# Design review: a two-helix minibinder on the DNA polymerase III delta N-terminal domain

The surface covered here is mostly helical: a greasy strip of aromatic and aliphatic side chains, edged with lysines and acids, with a few loop residues at one end. It belongs to a bacterial DNA polymerase III delta N-terminal domain-containing protein. The delta subunit is part of the clamp loader, which places the sliding clamp on DNA.

Target sequence: MRIIVLHGDDTQKSYARLQVFIDEAKKRGWKVTDFNIEEVENQSLFGEECFFILKDYKLLDKKTLEKLKKYSGNLIVYTARCNLAVELKRLNPDTVEKFELPILLWKFLDNMTVNGLHELVKTQAVEYVLAMMAWKFKQNYIKNSSEKNSNLIKELAEIDIKSKTGKADLLLSLDLLLSKRLQ

The binder is a 67-residue minibinder whose two helices both face the target.

Starting design: NKEKELLLIALIAISRFIEVALSEYLDYLKKKKGGGDDEEIKKEIKELKKILKENTKDLEKLEKKYE

Modelled complex:
């Protein structure tokens, strides 16, 4: 049994990837079904070609994995769990694809840089990045109501207004803010 | 004084923006129909709900102070 693991917390991307595998199996005339050891055995008995999907990798114990070595076919394990290092050693899959939500957002909010901003906007809407920056600057102002922190709040509010009224490009405005006022 | 009023207006504006943008992102995350072990998405949803609740309280206080 060929074992494919799709894992990680970017479930939009991993689900899209799962659908690619399903569509490919359907083009080949393979049945797509939920994993069950009885269904695997039925495939062998009746000569049916199947593509198995399993969400709970914990069902693949040592005994089940040994049984699967005898059968042909494909098994996709699909989970949102990012940290699978121990389980991946045990499962010994033929293919592993990891799909992570950008941890970059939280790292960026702790240390805002122009490079961090540009990495974020490859996968995040810039309006969402602005909202999270606004939240972070507000928290900083609450902790320390300095003139610097007050001015950052005012500048973000101005950037938001100008971008919504077409007077400024949002990404360029954030780039300039980070390059001139924070670095 | 004008500087304090401008700061209050700016705080209200960004708090309203935060509420709209994060609510839209939460709806996006909830519409993701991921498989069983969505612990990282659940953790992010929980954190964003906490942020949004705090922001809503801040916004209510700011709006009362301005009015």
């Amino acid at each position: 049994m060929r074992i494919i693991v799709l894992h990680g917390d970017d479930t939009q991307k991993s689900y899209a990837r799962l659908q690619v595998f399903i569509d490919e199996a359907k083009k080949r005339g393979w049945k797509v079904t939920d994993f069950n050891i009885e269904e695997v055995e039925n495939q062998s008995l009746f000569g049916e070609e199947c593509f198995f999907i399993l969400k709970d990798y914990k069902l693949l114990d040592k005994k089940t994995l040994e049984k699967l070595k005898k059968y042909s076919g494909n098994l996709i394990v699909y989970t949102a769990r990012c940290n699978l290092a121990v389980e991946l050693k045990r499962l010994n899959p033929d293919t592993v694809e990891k799909f992570e939500l950008p941890i970059l957002l939280w790292k960026f909010l702790d240390n805002m840089t122009v490079n961090g901003l540009h990495e974020l906007v490859k996968t995040q809407a810039v309006e969402y990045v602005l909202a999270m920056m606004a939240w972070k600057f507000k928290q900083n102002y609450i902790k320390n109501s300095s003139e610097k922190n007050s001015n950052l709040i005012k500048e973000l509010a101005e950037i938001d207004i100008k971008s919504k009224t077409g007077k400024a490009d949002l990404l360029l405005s954030l780039d300039l803010l980070l390059s001139k006022r924070l670095q | 004084n004008k500087e304090k009023e401008l700061l209050l207006i700016a705080l209200i504006a960004i708090s309203r923006f935060i509420e709209v943008a994060l609510s839209e992102y939460l709806d996006y995350l909830k519409k993701k129909k991921g498989g069983g072990d969505d612990e990282e998405i659940k953790k992010e949803i929980k954190e964003l709900k906490k942020i949004l609740k705090e922001n809503t309280k801040d916004l209510e206080k700011l709006e009362k102070k301005y009015e």

Every structure and every binding effect described below is a computed prediction, not a laboratory measurement.

In the starting model, helix 1 of the binder does most of the greasy work. Its L7, L11 and I14 lie along the target's Y141, I153 and A157, while F17, I18 and L22 continue across L130, A131, A134, W135, Y128 and M132. Helix 2 adds I51 against the target's W135, and N55 and D58 both engage K138, by a hydrogen bond and a salt bridge. The connecting loop contributes a hydrogen bond from D37 to the target's T79.

Each round below edits the template, meaning the best design so far.

## Round 1: I18S

The edit I18S, in the middle of helix 1, is inferior by the score, and the template stays as it is. In the template, I18 rests against the target's A134 and W135. The model does not place S18 dependably, so its new contacts cannot be read. A likely reason for the loss is that serine is small and polar, and offers little to a greasy patch that isoleucine covers well.

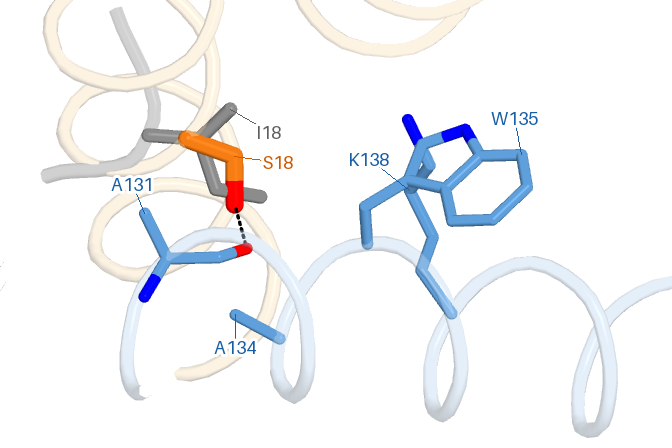
I18S beside the target's A131, A134, W135 and K138, with the old side chain in gray, the new one in orange and the target's residues in blue. Here and below, any dashes link polar atoms that lie close in one sampled model; only those that persist from model to model count as bonds in the text.

## Round 2: D37N

The edit D37N, in the loop between the helices, is predicted to be neutral, and the template is kept. D37 hydrogen-bonds to the target's T79. Asparagine is similar in size but uncharged, and its position in the model is too uncertain to say whether that bond survives. The level result suggests that the negative charge matters little here.

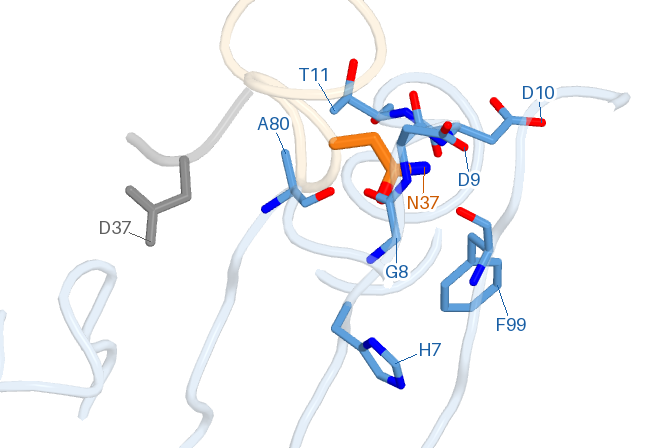
D37N, laid onto the earlier design's pose, near the target's H7, G8, D9, D10, T11, A80 and F99.

## Round 3: L11W + N55L

The pair L11W + N55L is expected to hurt, so neither edit is carried forward. L11, on helix 1, sits against the target's Y141 and I153; N55, on helix 2, hydrogen-bonds to K138. Neither replacement has a trustworthy placement. Leucine cannot make the side-chain hydrogen bond that asparagine makes, which may be part of the cost, but the bulky tryptophan came in alongside it and the two effects cannot be separated.

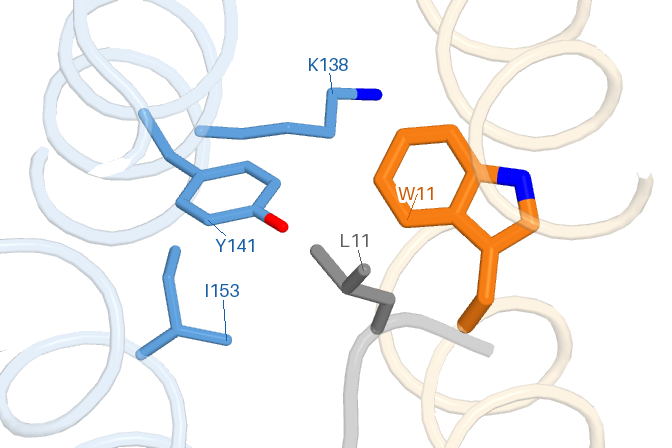
L11W, laid onto the earlier design's pose, near the target's K138, Y141 and I153.

## Round 4: K32Y + D38I

The pair K32Y + D38I is inferior by the score, and the template stands. K32, near the end of helix 1, only grazes the target's T11, and D38, in the loop, has an equally marginal touch on A80. The new side chains are not placed with confidence. With so little contact before and none that can be trusted after, the interface does not explain the loss or assign it to either edit.

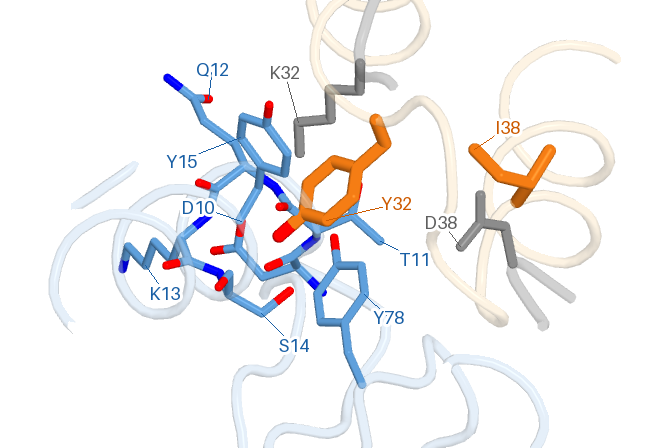
K32Y and D38I, laid onto the earlier design's pose, near the target's D10, T11, Q12, K13, S14, Y15 and Y78.

## Round 5: Y25H + E44R

The pair Y25H + E44R is predicted to be deleterious, and the template is unchanged. Y25, on helix 1, stacks its bulk against the target's Y128. E44, on helix 2, has only a marginal touch on L101 and Y128. Both new residues are poorly resolved in the model. Histidine is smaller and more polar than tyrosine, so it may cover Y128 less well, though E44R could equally be responsible.

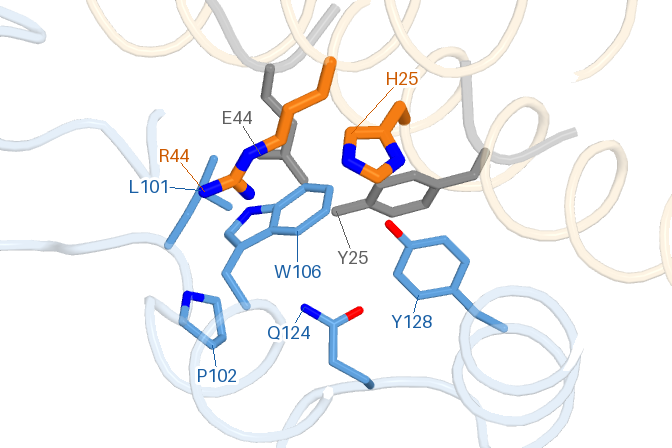
Y25H and E44R, laid onto the earlier design's pose, near the target's L101, P102, W106, Q124 and Y128.

## Round 6: E47R

The edit E47R, on helix 2, is far superior by the score and becomes part of the template. E47 has no lasting contact with the target, whereas R47 lies against the target's W106. Neighbors join in: E44 now hydrogen-bonds to W106 and packs against it, and L48 reaches it too. Because this edit came alone, the gain belongs to it. A positively charged side chain often pairs well with an aromatic ring, which is a plausible reason for the improvement.

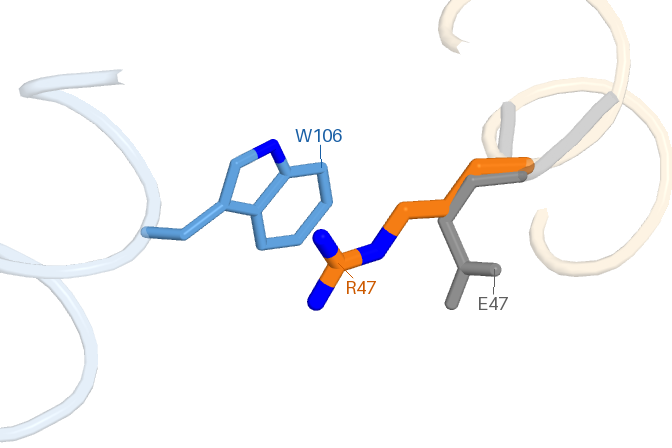
E47R beside the target's W106.

## Round 7: F17R + E67Q

The pair F17R + E67Q is expected to help by a large margin, and both edits join E47R in the template. On helix 1, F17 lies over the target's L130, A131, D160 and K164. R17 keeps the contact with L130, A131 and D160 and adds a salt bridge to D160, at the price of sitting close to the like-charged K164. E67, at the binder's far end, touches nothing steadily before or after the change to glutamine.

Elsewhere, the binder's E3 gains a salt bridge with K154, and I14 reaches K138. The charge match with D160 probably contributes, but the edits were not separated, so the credit stays with the pair.

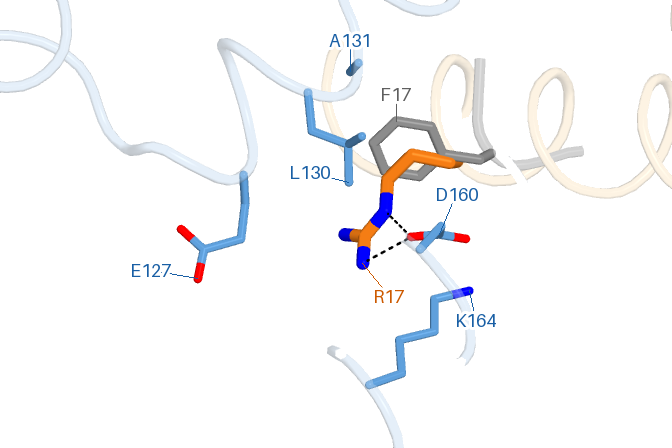
F17R beside the target's E127, L130, A131, D160 and K164.

## Round 8: E44L + I51F

The pair E44L + I51F is far inferior by the score, and the template holds. Both positions are on helix 2 and both meet the target's W106: E44 by a hydrogen bond and packing, I51 by packing that also takes in W135. Neither new side chain is placed reliably. Leucine cannot supply the side-chain hydrogen bond of E44, a plausible part of the loss, while the share due to the larger phenylalanine remains unknown.

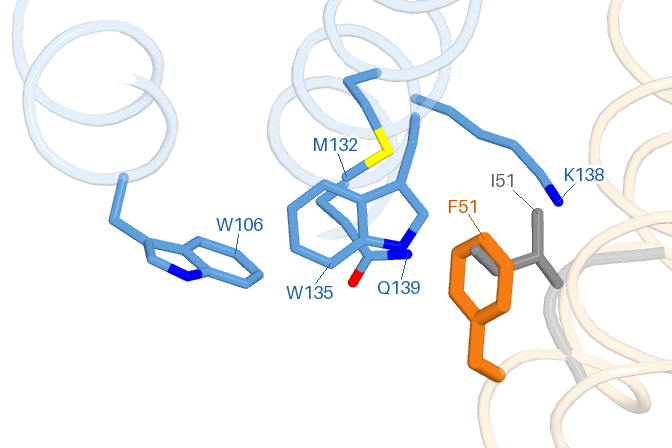
I51F near the target's W106, M132, W135, K138 and Q139.

## Round 9: I18F

The edit I18F is predicted to be strongly deleterious, and the template is kept. I18 now packs against the target's A131, A134 and W135. F18 stays hydrophobic, but the model gives it no dependable position. Since the greasy character is retained, the likelier problem is size: the flat ring is bulkier than isoleucine and may not fit this spot.

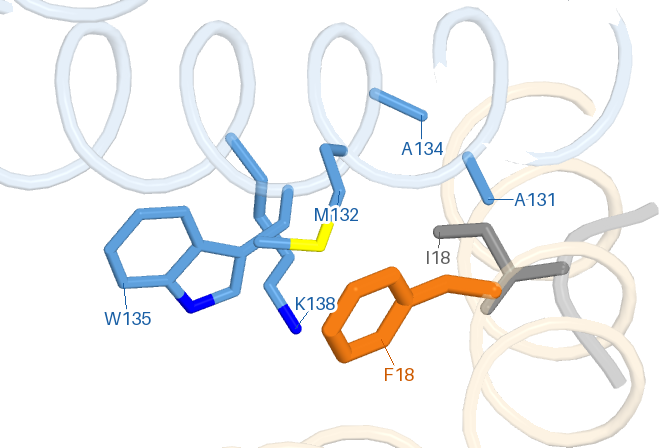
I18F near the target's A131, M132, A134, W135 and K138.

## Round 10: R17S + E44I

The pair R17S + E44I is expected to hurt badly, and the template does not change. S17 hydrogen-bonds to the target's D160 and K164, but the salt bridge to D160 is gone, along with the packing on L130 and A131. I44 leaves W106 for Y128.

The whole binder also settles differently. E3 makes a hydrogen bond to K154 through its backbone, and R47 picks up Y128 and M132, while L7 loses K154 and I14 loses K138 and I153. Serine is too short and uncharged to replace what arginine does, which may contribute, but this round alone cannot divide the blame.

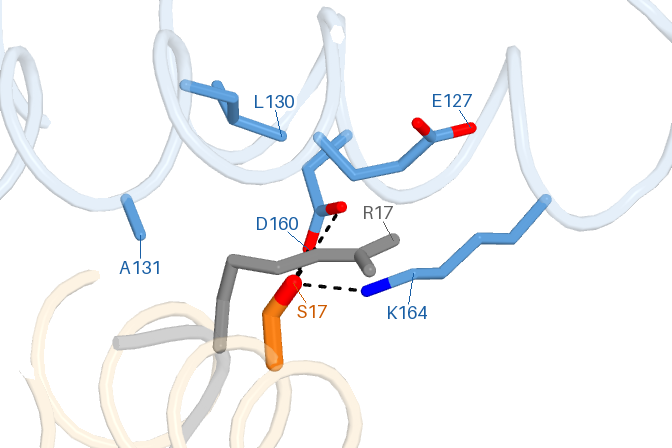
R17S beside the target's E127, L130, A131, D160 and K164.

## Round 11: E40K + L48K

The pair E40K + L48K, on helix 2, is predicted to be neutral, and the template stays put. E40 barely meets the target's I103; K40 forms a salt bridge with D9 and packs on E100. L48 rests on W106 and M132; K48 keeps both, adds Y128 and hydrogen-bonds to it.

Against these gains, Y25 loses its hydrogen bond to Q124 and E44 loses its packing on W106. New contacts offset by lost ones may explain the level result.

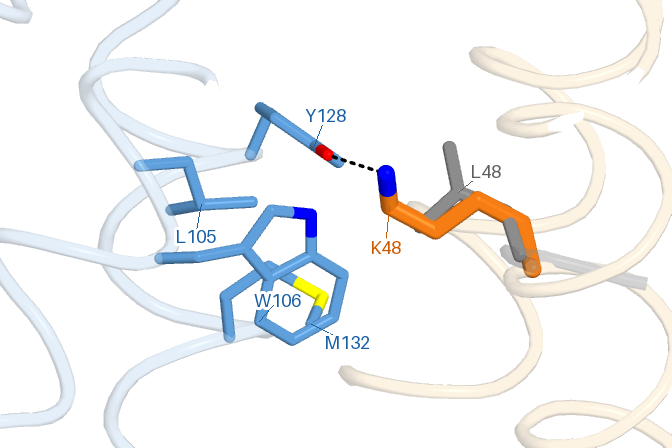
L48K beside the target's L105, W106, Y128 and M132.

## Round 12: E39Y

The edit E39Y, at the start of helix 2, makes no real difference by the score, so the template is retained. E39 has no steady partner on the target. Y39 packs on N83, and neighboring E40 comes to rest on C82. Extra contact at this edge seems to add little, perhaps because N83 is polar and gives the aromatic ring no greasy partner.

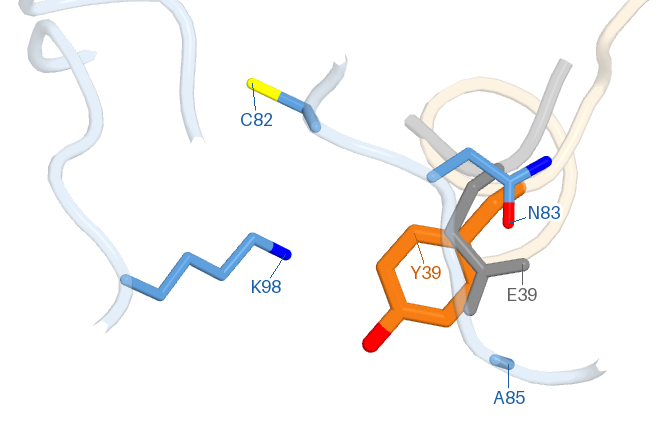
E39Y near the target's C82, N83, A85 and K98, with the old binder laid onto the new pose.

## Round 13: E44I

The edit E44I, this time alone, is far inferior by the score, and the template remains. E44 hydrogen-bonds to the target's W106 and packs on it. I44 packs on P102 instead, and L48 also lets go of W106. Isoleucine has no polar group in its side chain to keep the hydrogen bond, which likely accounts for some of the loss. The result also shows that E44I is damaging without R17S beside it.

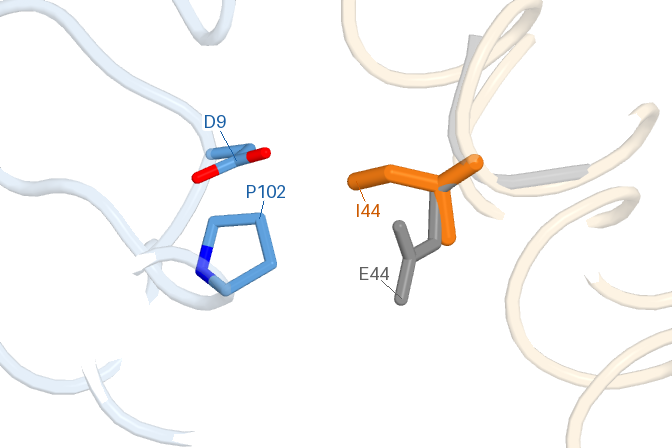
E44I near the target's D9 and P102, with the old binder laid onto the new pose.

## Round 14: L22Y

The edit L22Y, on helix 1, is predicted to be highly deleterious, and the template is kept. L22 packs on the target's Y128 and M132. Y22 turns up against A131 and W135 instead, and the binder shifts as a whole. I14 loses K138, I18 loses A131, and Y25 loses its hydrogen bond to Q124. Tyrosine is larger than leucine and carries a polar hydroxyl, so it probably cannot take leucine's place without disturbing its neighbors.

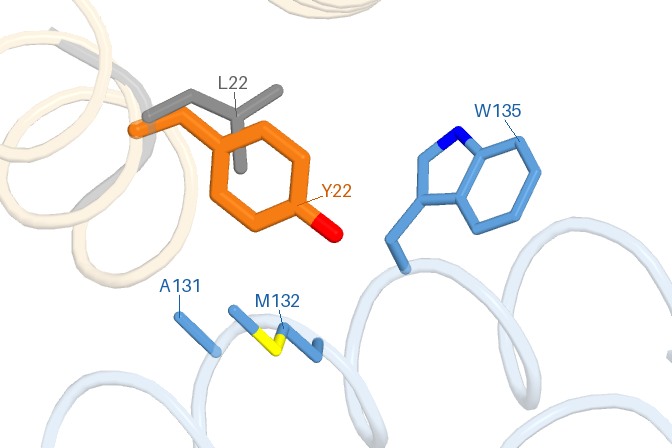
L22Y near the target's A131, M132 and W135, with the old binder laid onto the new pose.

## Round 15: R17K

The edit R17K is expected neither to help nor to hurt, and the template stands. K17 keeps the packing on the target's L130, A131 and D160, retains the salt bridge to D160 and adds one to E127. Both side chains are long and positively charged, which may be why they serve about equally well beside these acids.

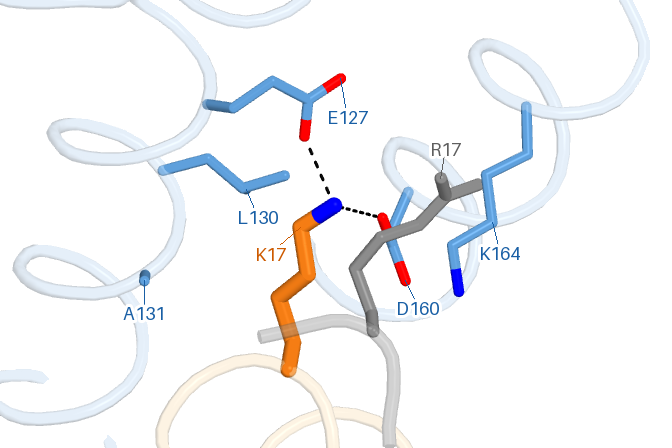
R17K beside the target's E127, L130, A131, D160 and K164.

## The best design

The best design overall is the starting binder with E47R + F17R + E67Q, far superior to the start by the score and with a confidently predicted interface.

Final design: NKEKELLLIALIAISRRIEVALSEYLDYLKKKKGGGDDEEIKKEIKRLKKILKENTKDLEKLEKKYQ

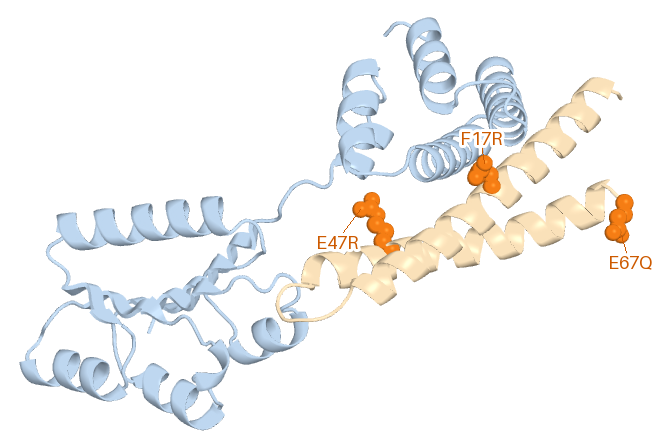
The whole final complex, with the target in pale blue, the binder in pale orange and the side chains that differ from the start as orange spheres.

## What this target wants from a binder

The predictions favor a helix 1 that keeps its greasy face. Position 18 calls for a mid-sized aliphatic residue against A131, A134 and W135: serine and phenylalanine both score worse than isoleucine. Position 22 favors leucine over tyrosine against Y128 and M132. Leucine at 11 and tyrosine at 25 are sensible to keep, though their replacements were only seen in losing pairs.

At position 17, a long, positively charged side chain suits D160. Arginine and lysine score alike there, while the advantage over phenylalanine comes from a pair that was never split.

On helix 2, W106 is the residue to engage. Arginine at 47 is strongly favored over glutamate, and glutamate at 44 is worth protecting: isoleucine alone is costly there, and the pairs containing leucine or arginine also lose. Isoleucine at 51 and asparagine at 55 are best left alone, with the same doubt about paired edits.

The periphery is more forgiving. D37N and E39Y change nothing that matters, and E40K + L48K is tolerated as a pair, but K32Y + D38I is a reminder that weak contact does not guarantee freedom. What the predictions advise against is oversized rings in the greasy strip and greasy side chains in place of E44.